# An antibody against a muconolactone isomerase domain

An arginine projects from a helix of the target, a muconolactone isomerase domain-containing protein from a Sphingobacteriaceae bacterium. The starting antibody Fv meets it with a salt bridge, a backbone hydrogen bond and nonpolar packing. All structures and binding outcomes here are computer predictions, not measurements.

Target: MKDVFMIHFTLPEHFNSEMWDVIPAQRVVVNELLEKRVILNYSLDMDRRNLWGFMEGKDMAEINSIIRSFPIMKFVTVRIHELAFYDTAPVGLPELILN

Starting antibody: VH: EVKLEESGGGLVQPGGSMKLSCAASGFTFEDYSMDWVRQSPEKGLEWVAEILSIGQNNAIHYAESVKGRFTVSRDDSKSSVYLQMNSLRAEDTGIYYCSGLTFSYWGQGTLVTVSA VL: QVVLTQSPGIMSASPGEKVTITCSASSSVYFMYWFQQKPGTSPKLWIYSTSNLASGVPARFRGSGSGTSYSLTISRMEAEDAATYYCQQLDSDPITFGGGTKLEIK

Here is the predicted structure of the unmutated complex.
């Protein structure tokens, strides 16, 4: 089926005004991809130096095509890793038991 | 300061070959994708080819009009990207630009004229 | 491929006039990019991600739009704004540009 990729964006040490200006647009596209489950999770470290995304895609070419339009791309560097597996903590739902 | 400088253009006959070079400076070259874009009066701006960063496995993409005839490559140790153009046609005539950092910077362009 | 159609192809404006250049996409895109080019020079990134001005671009420029309809607006035309403007999309392969709009000063 589809594979999962970890995308690591390295952010600049100091954001200039242009970088700050694109954050709302970046959030819009990321929120849509989260709703479509193309992005499975998205996180930023406390120092604002590392941004990680886990994304579903057919192959590396599809992932590259998706991230190309991210507003932050002109300000960051990127490393992409295809994952051998991707496990998440289970979400426990109460089991309905009828006697 | 980011600088891009194309070279290698000139006059060539149909069916001929030519290699363009783009020397880059002012950024960590291997970390960024590079694109070739050409411009002609007939077709305006036309994307030609892209070679991605080392973090994107240096993946390569071509416009359909040049696939099989053109080859893009990069040498990160020389901060350079190249475009080998084979089987040239009159419609390949134009100014060829290299561009980097998601089209944020462009070189001055180098003219390629394909004419008998 | 996504075809970008710019309108008008050529226009003139007097100093101080409001200018609007449009770019229509054949299918929906997330963002539009704009480039300014003056004769004898290479294109310059002017507006990125639909509405963000590149460094050094005067505040009188504005980008807007969504889906298939995008525009570049100059609130008050100045002589230095005379140039050709191109839109670009990066959403779909292949990357495509509009045909350009030549803006002249009266």
């Amino acid at each position: 089926m589809k594979d999962v990729f970890m995308i690591h964006f390295t952010l600049p040490e100091h954001f200039n005004s242009e970088m700050w200006d694109v954050i709302p647009a970046q959030r819009v596209v990321v929120n849509e991809l989260l709703e479509k489950r193309v992005i499975l999770n998205y996180s930023l470290d406390m120092d604002r130096r590392n941004l990680w995304g886990f994304m579903e895609g057919k192959d590396m070419a599809e992932i590259n095509s998706i991230i190309r339009s991210f507003p932050i791309m002109k300000f960051v560097t990127v490393r992409i890793h295809e994952l051998a597996f991707y496990d998440t903590a289970p979400v426990g739902l109460p089991e309905l038991i009828l006697n | 300061e980011v600088k891009l400088e194309e070279s290698g253009g000139g006059l060539v006959q149909p069916g001929g070959s030519m290699k363009l070079s783009c020397a880059a400076s002012g950024f960590t070259f291997e970390d960024y994708s590079m694109d070739w874009v050409r411009q002609s009066p007939e077709k305006g701006l036309e994307w030609v080819a892209e070679i991605l960063s080392i973090g994107q496995n240096n993946a390569i993409h071509y416009a359909e009009s040049v696939k099989g005839r053109f080859t893009v490559s990069r040498d990160d140790s020389k901060s350079s990207v190249y475009l080998q153009m084979n089987s040239l046609r009159a419609e390949d005539t134009g100014i060829y630009y290299c561009s980097g950092l998601t089209f944020s910077y462009w070189g001055q362009g180098t003219l390629v004229t394909v004419s008998a | 491929q996504v075809v970008l159609t710019q309108s008008p192809g050529i226009m003139s404006a007097s100093p101080g006039e409001k200018v609007t250049i449009t770019c229509s996409a054949s299918s929906s895109v997330y963002f539009m990019y704009w480039f300014q080019q003056k004769p004898g020079t290479s294109p310059k990134l002017w507006i990125y991600s639909t509405s963000n001005l590149a460094s050094g671009v005067p505040a009188r420029f504005r980008g807007s739009g969504s889906g298939t309809s995008y525009s570049l607006t100059i609130s008050r035309m100045e002589a230095e704004d005379a140039a050709t403007y191109y839109c670009q999309q990066l959403d779909s392969d292949p990357i495509t540009f509009g045909g350009g709009t030549k803006l002249e000063i009266k």

Numbering is sequential along each chain, making that arginine Arg68. Antibody residues are marked VH or VL, and unmarked residues belong to the target.

## The helical face and its rim

Problem: VH Thr102Pro and VL Phe31Tyr come together. The threonine rests against Lys74, the phenylalanine against Ala25, Val29, Ser69 and Pro71. Is this design predicted to bind more strongly or more weakly than the start?

Solution: Far more weakly, so the start remains the working design. No reliable pose emerges. Proline may distort CDR-H3, or the added hydroxyl may suit a largely nonpolar patch poorly.

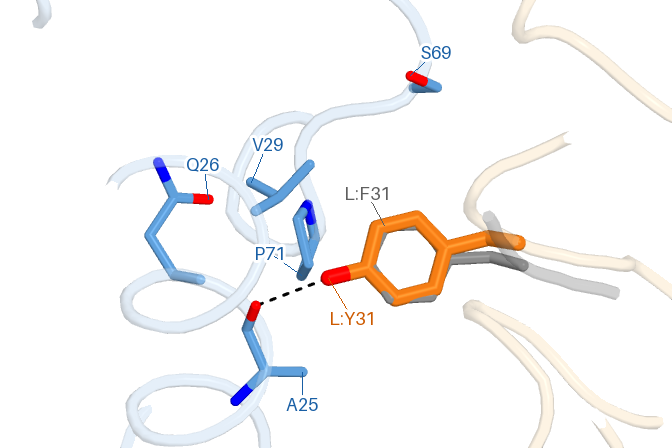
VL Phe31Tyr beside Ala25, Val29, Ser69 and Pro71, with the old side chain gray, the new one orange and target residues blue. Each close-up shows one of several predicted models, with close polar atoms joined by dashes; a bond that most other predictions lack is treated as absent in the text.

Problem: VH Leu52Tyr replaces a CDR-H2 leucine lying against Asn64. Does it improve the fit?

Solution: Yes, predicted binding improves, and this becomes the working design. Tyrosine keeps the Asn64 contact and hydrogen-bonds to Arg68, which probably explains the gain. Elsewhere, VH Gln56 reaches Ile80 and VL Asp93 bonds to Ser65.

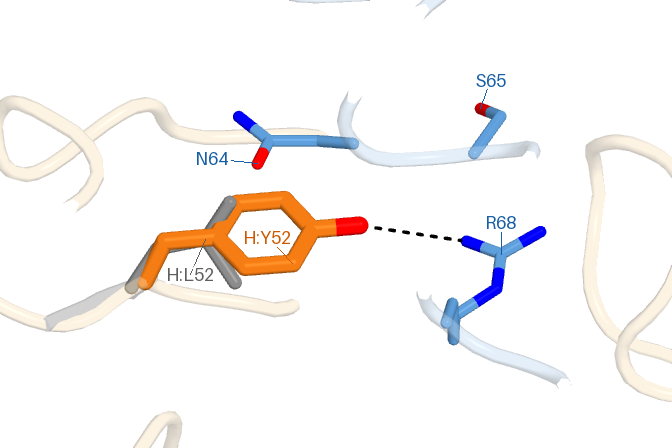
VH Leu52Tyr with Asn64, Ser65 and Arg68.

Problem: VH Ser104Leu enlarges a CDR-H3 residue that grazes Lys74. Is it an improvement over the working design?

Solution: No, it is a predicted step backward and is dropped. Leucine finds no lasting partner, although VH Asn57 now meets Met60. The contacts leave the loss unexplained.

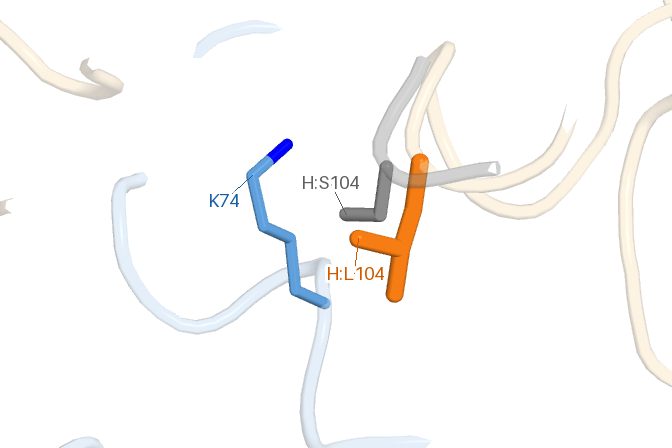
VH Ser104Leu with Lys74.

Problem: VL Leu53Phe changes a CDR-L2 residue in faint contact with Glu18. Is it worth synthesizing for tighter binding?

Solution: Probably not, since computed binding is about the same, and leucine stays. The ring also only brushes Glu18, suggesting a position too peripheral to matter much.

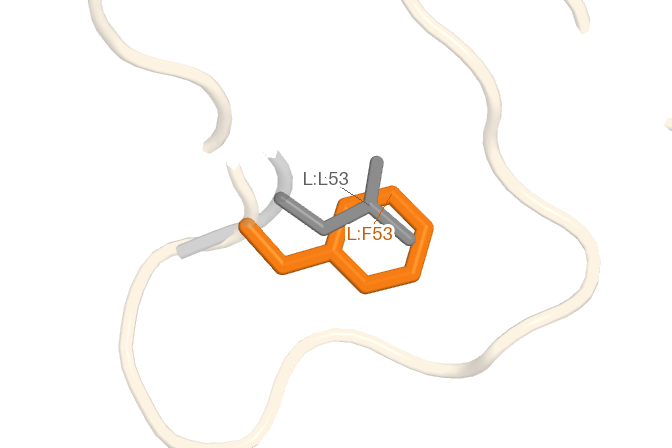
VL Leu53Phe, with no target residue near enough to draw.

## The loop backbone and neighbouring helices

Problem: VH Tyr32Arg replaces a ring resting on Thr77, while VL Asn52Phe replaces an amide bonded to the Asp21 backbone. Is the predicted binder stronger or weaker?

Solution: Stronger, and both replacements are kept. Arginine hydrogen-bonds to the backbone of Lys74 and Val76, and phenylalanine covers Pro24, Ala25 and Val28. VH Leu101 gains contact with Lys74, while VL Tyr30 shifts its packing toward Leu33 and Lys36. Donors suit backbone carbonyls and rings suit nonpolar surfaces, so either replacement could be responsible.

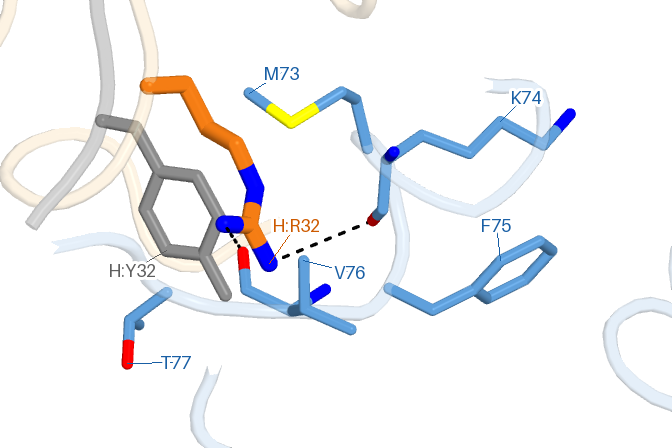
VH Tyr32Arg beside the stretch from Met73 to Thr77.

Problem: VL Tyr33Ser alters a residue bonded to the Ser69 backbone, and VL Asp93Phe alters one salt-bridged to Arg68. Does complementarity improve?

Solution: No, modelled binding worsens, and neither is kept. Serine makes no stable contact, and phenylalanine merely skims Ser65. Losing either polar interaction could account for the decline.

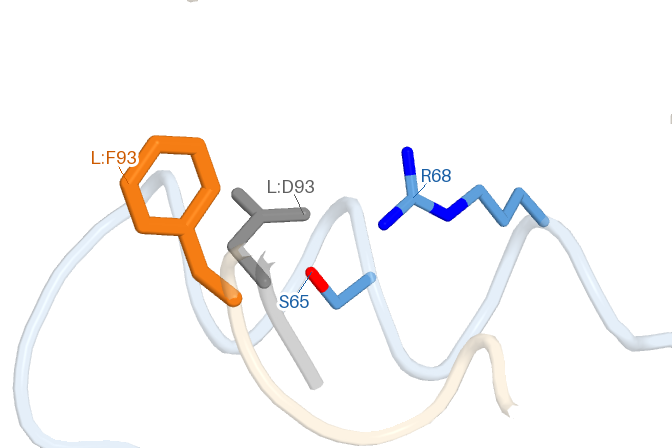
VL Asp93Phe with Ser65 and Arg68.

## The edges of the site

Problem: VH Ser53Gly, VH Asn57Glu and VL Ser92Tyr are combined. The VH serine has no consistent contact, the asparagine grazes Met60, and the VL serine brushes Ser65 and Arg68. Is this an improvement?

Solution: Yes, a predicted improvement, and all three join the working design. Glycine and glutamate have no steady partners, and tyrosine only skims Arg68. VH Arg32 adds a bond to the Met73 backbone, while VH Gly55 and VH Gln56 lose their hold on Ile80. The loops may settle differently, but the contacts single out no cause.

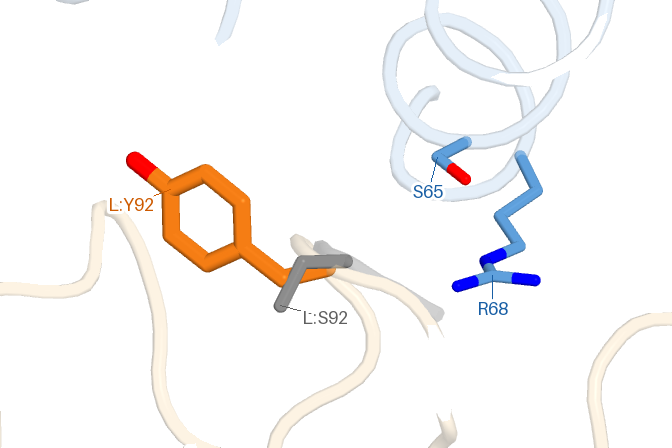
VL Ser92Tyr with Ser65 and Arg68.

Problem: Consider VH Gly55Gln, VH Leu101Met and VL Tyr92Leu. The glycine lightly meets Val78, Arg79 and Ile80, the original leucine leans on Lys74, and the tyrosine grazes Arg68. Is this design worth making?

Solution: No, it is expected to bind worse and is set aside. Glutamine lies against Val78, methionine retains Lys74, and the new leucine grazes Arg68. VH Arg32 loses its bond to the Lys74 backbone, a possible source of the cost.

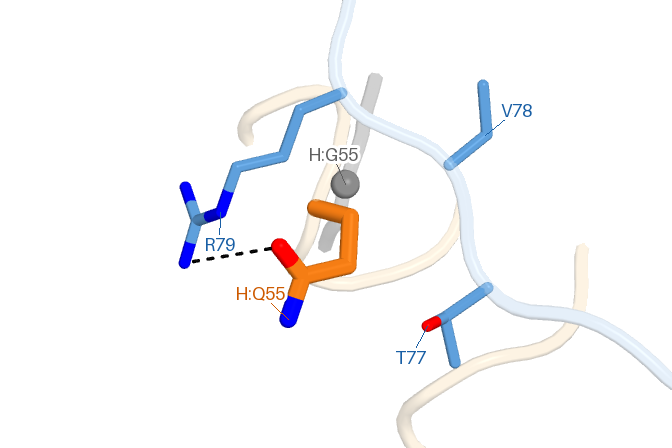
VH Gly55Gln with Thr77, Val78 and Arg79.

Problem: VH Ser104Arg and VL Tyr92Asn replace residues that just reach Lys74 and Arg68, respectively. Should we expect stronger or weaker binding?

Solution: Weaker, by prediction, so the working design stands. Arginine only brushes Val22, Pro71 and Lys74, as asparagine does Arg68. Hydrogen bonds appear elsewhere, but VH Arg32 loses packing against Lys74 and VL Leu90 against Arg68. Together with the earlier leucine, this suggests that VH position 104 prefers a small residue, though the VL replacement may contribute.

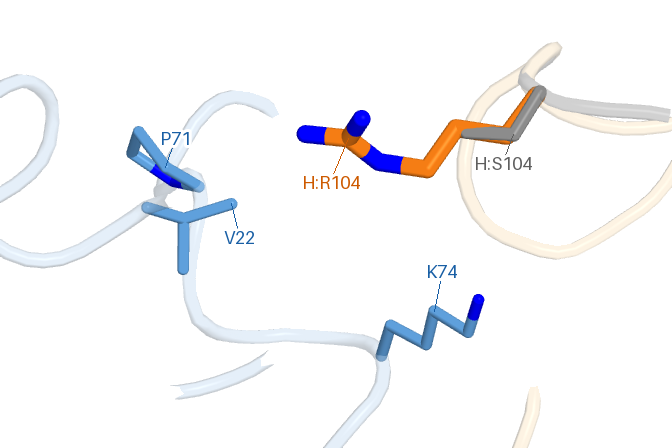
VH Ser104Arg with Val22, Pro71 and Lys74.

## Around Arg68

Problem: VL Asp93Gln replaces the acid that pairs with Arg68 and bonds to Ser65, while VL Ile95Tyr replaces a side chain lying against Arg68. Do the surfaces match better?

Solution: No, predicted binding worsens, and both are discarded. Glutamine hardly reaches Ala61 and Ser65, while tyrosine maintains the packing. Arg68 gains a salt bridge to VH Asp35 but loses its bonds to VH Tyr52 and VL Leu90. The new pairing apparently cannot make up for the old network.

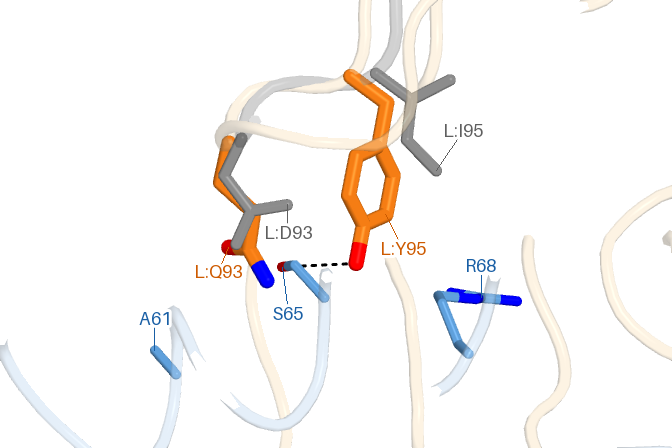
VL Asp93Gln and VL Ile95Tyr with Ala61, Ser65 and Arg68.

Problem: VH Arg32Lys and VL Asp93Glu both preserve charge. The arginine bonds to the backbone of Met73, Lys74 and Val76, and the aspartate engages Ser65 and Arg68. Is this design an advance?

Solution: No, it is a computed step backward and is not adopted. Lysine still rests on Lys74 but bonds only to Val76, and glutamate loses the salt bridge, just skimming Ser65 and Arg68. Shape probably matters alongside charge: lysine lacks arginine's broad fan of donors, and glutamate is longer than aspartate.

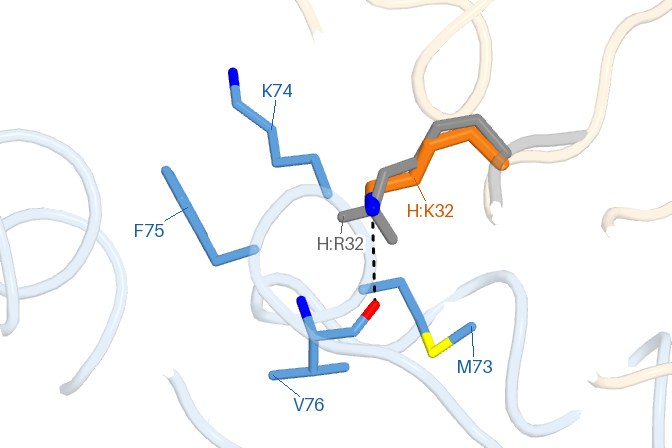
VH Arg32Lys with Met73, Lys74, Phe75 and Val76.

Problem: VH Glu50Asp comes with VL Phe52Met and VL Asp91Gln. The glutamate forms a salt bridge with Arg68, the phenylalanine covers Pro24, Ala25 and Val28, and the VL aspartate grazes Ser65, Arg68 and Ser69. Does this merit synthesis?

Solution: No, it is predicted to bind worse, so nothing is kept. The shorter VH acid scarcely reaches Arg68, which also loses its bond to VH Tyr52. Methionine sits on Asp21 and Val22, and glutamine remains peripheral. The lost salt bridge and the vacated nonpolar patch are both plausible causes.

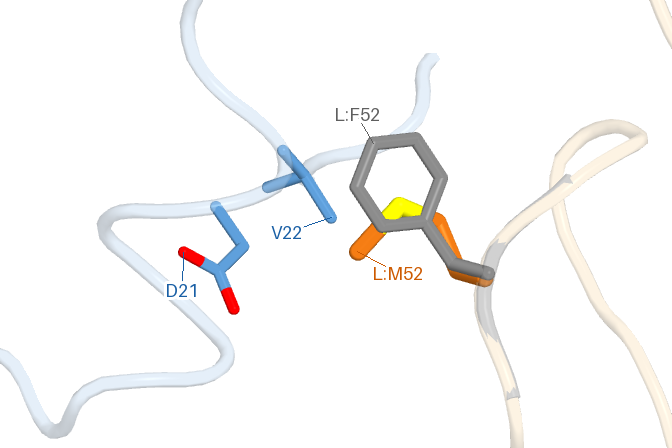
VL Phe52Met with Asp21 and Val22, the old binder overlaid on the new pose.

## The surfaces around Asn64 and Val29

Problem: VH Gln56Tyr replaces a residue that bonds to Asn64 and lies against it and Val78. VL Leu90Gln replaces one that contacts Arg68 and Ser69 and bonds to Arg68 through its own backbone. Is predicted binding stronger or weaker?

Solution: Far weaker, and the pair is dropped. Tyrosine spreads over Asn64, Ile67, Val78 and Ile80 without the hydrogen bond. Glutamine keeps the backbone bond but stops packing against Arg68. These losses may outweigh the added contacts, though they hardly explain so large a decline.

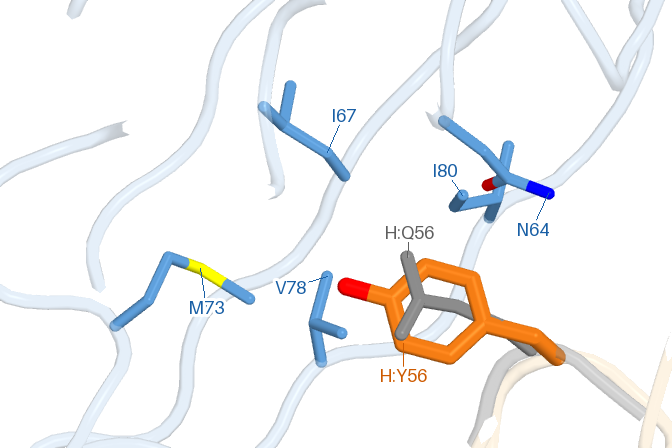
VH Gln56Tyr with Asn64, Ile67, Val78 and Ile80.

Problem: VL Phe31Trp enlarges a ring that now rests on Val29, Glu32 and Leu33, and VL Phe52Val removes the ring over Pro24, Ala25 and Val28. Does the fit improve?

Solution: No, modelled binding worsens, and both phenylalanines stay. Tryptophan covers Ala25, Val29, Ser69 and Pro71 and bonds to the Ser69 backbone, while valine meets Val22. VH Tyr52 loses its Arg68 bond and VH Leu101 leaves Lys74, suggesting that the redistributed bulk shifts the whole antibody.

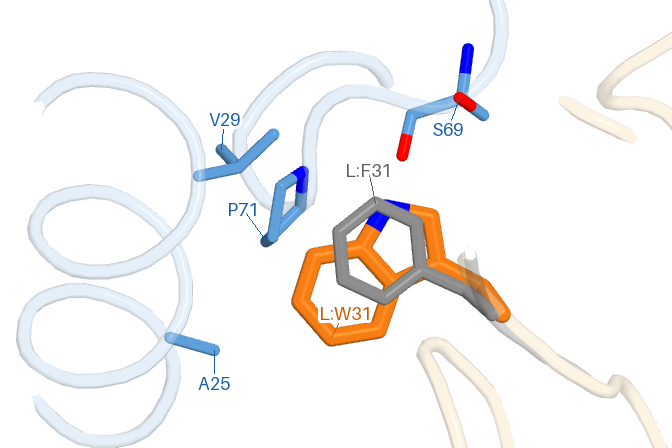
VL Phe31Trp with Ala25, Val29, Ser69 and Pro71, the old binder overlaid on the new pose.

Problem: VH Tyr52Trp exchanges the ring that lies on Asn64 and hydrogen-bonds to Arg68. Does it improve on the working design?

Solution: No, the prediction is a step backward, and tyrosine stays. Tryptophan presses against both residues without that bond, while VH Gln56 loses its bond to Asn64 and VH Arg32 its bond to Met73. Tyrosine outperforms both leucine and tryptophan, probably because it places a hydroxyl by Arg68 without crowding its neighbours.

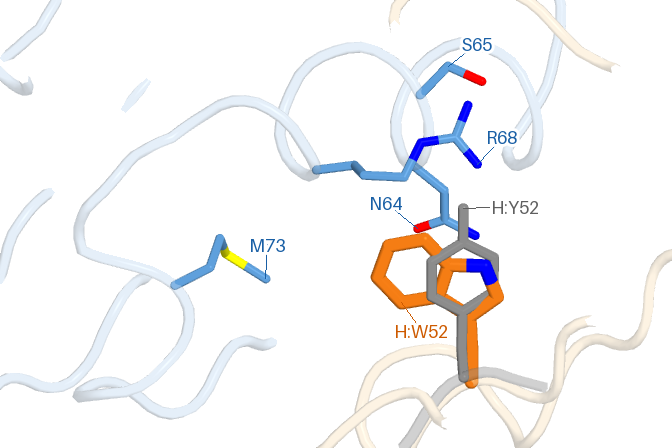
VH Tyr52Trp with Asn64, Ser65, Arg68 and Met73.

## The whole interface

The best design carries VH Tyr32Arg, VH Leu52Tyr, VH Ser53Gly, VH Asn57Glu, VL Asn52Phe and VL Ser92Tyr. It is predicted to bind far better than the start, with a confidently modelled interface.

Final antibody: VH: EVKLEESGGGLVQPGGSMKLSCAASGFTFEDRSMDWVRQSPEKGLEWVAEIYGIGQENAIHYAESVKGRFTVSRDDSKSSVYLQMNSLRAEDTGIYYCSGLTFSYWGQGTLVTVSA VL: QVVLTQSPGIMSASPGEKVTITCSASSSVYFMYWFQQKPGTSPKLWIYSTSFLASGVPARFRGSGSGTSYSLTISRMEAEDAATYYCQQLDYDPITFGGGTKLEIK

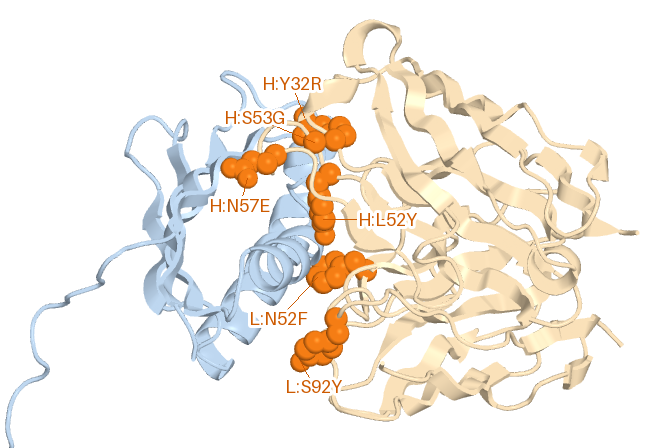
The final complex, with the target pale blue, the binder pale orange and side chains that differ from the start as orange spheres.

The predictions favor surrounding Arg68 with acids of suitable reach (VH Glu50 and VL Asp93), a hydroxyl (VH Tyr52) and aliphatic packing (VL Leu90 and VL Ile95). They also favor VH Arg32 against the loop backbone from Met73 to Val76, the VH Gln56 amide at Asn64, and VL Phe31 and VL Phe52 along the helix from Pro24 to Leu33. Of these preferences, only VH Tyr52 rests on replacements made alone.

The predictions argue against bulk at VH position 104, against combining VH Pro102 with VL Tyr31, and against trading well-placed polar bonds for larger rings. Even replacements that preserve charge call for caution, since this target appears to reward exact reach and shape.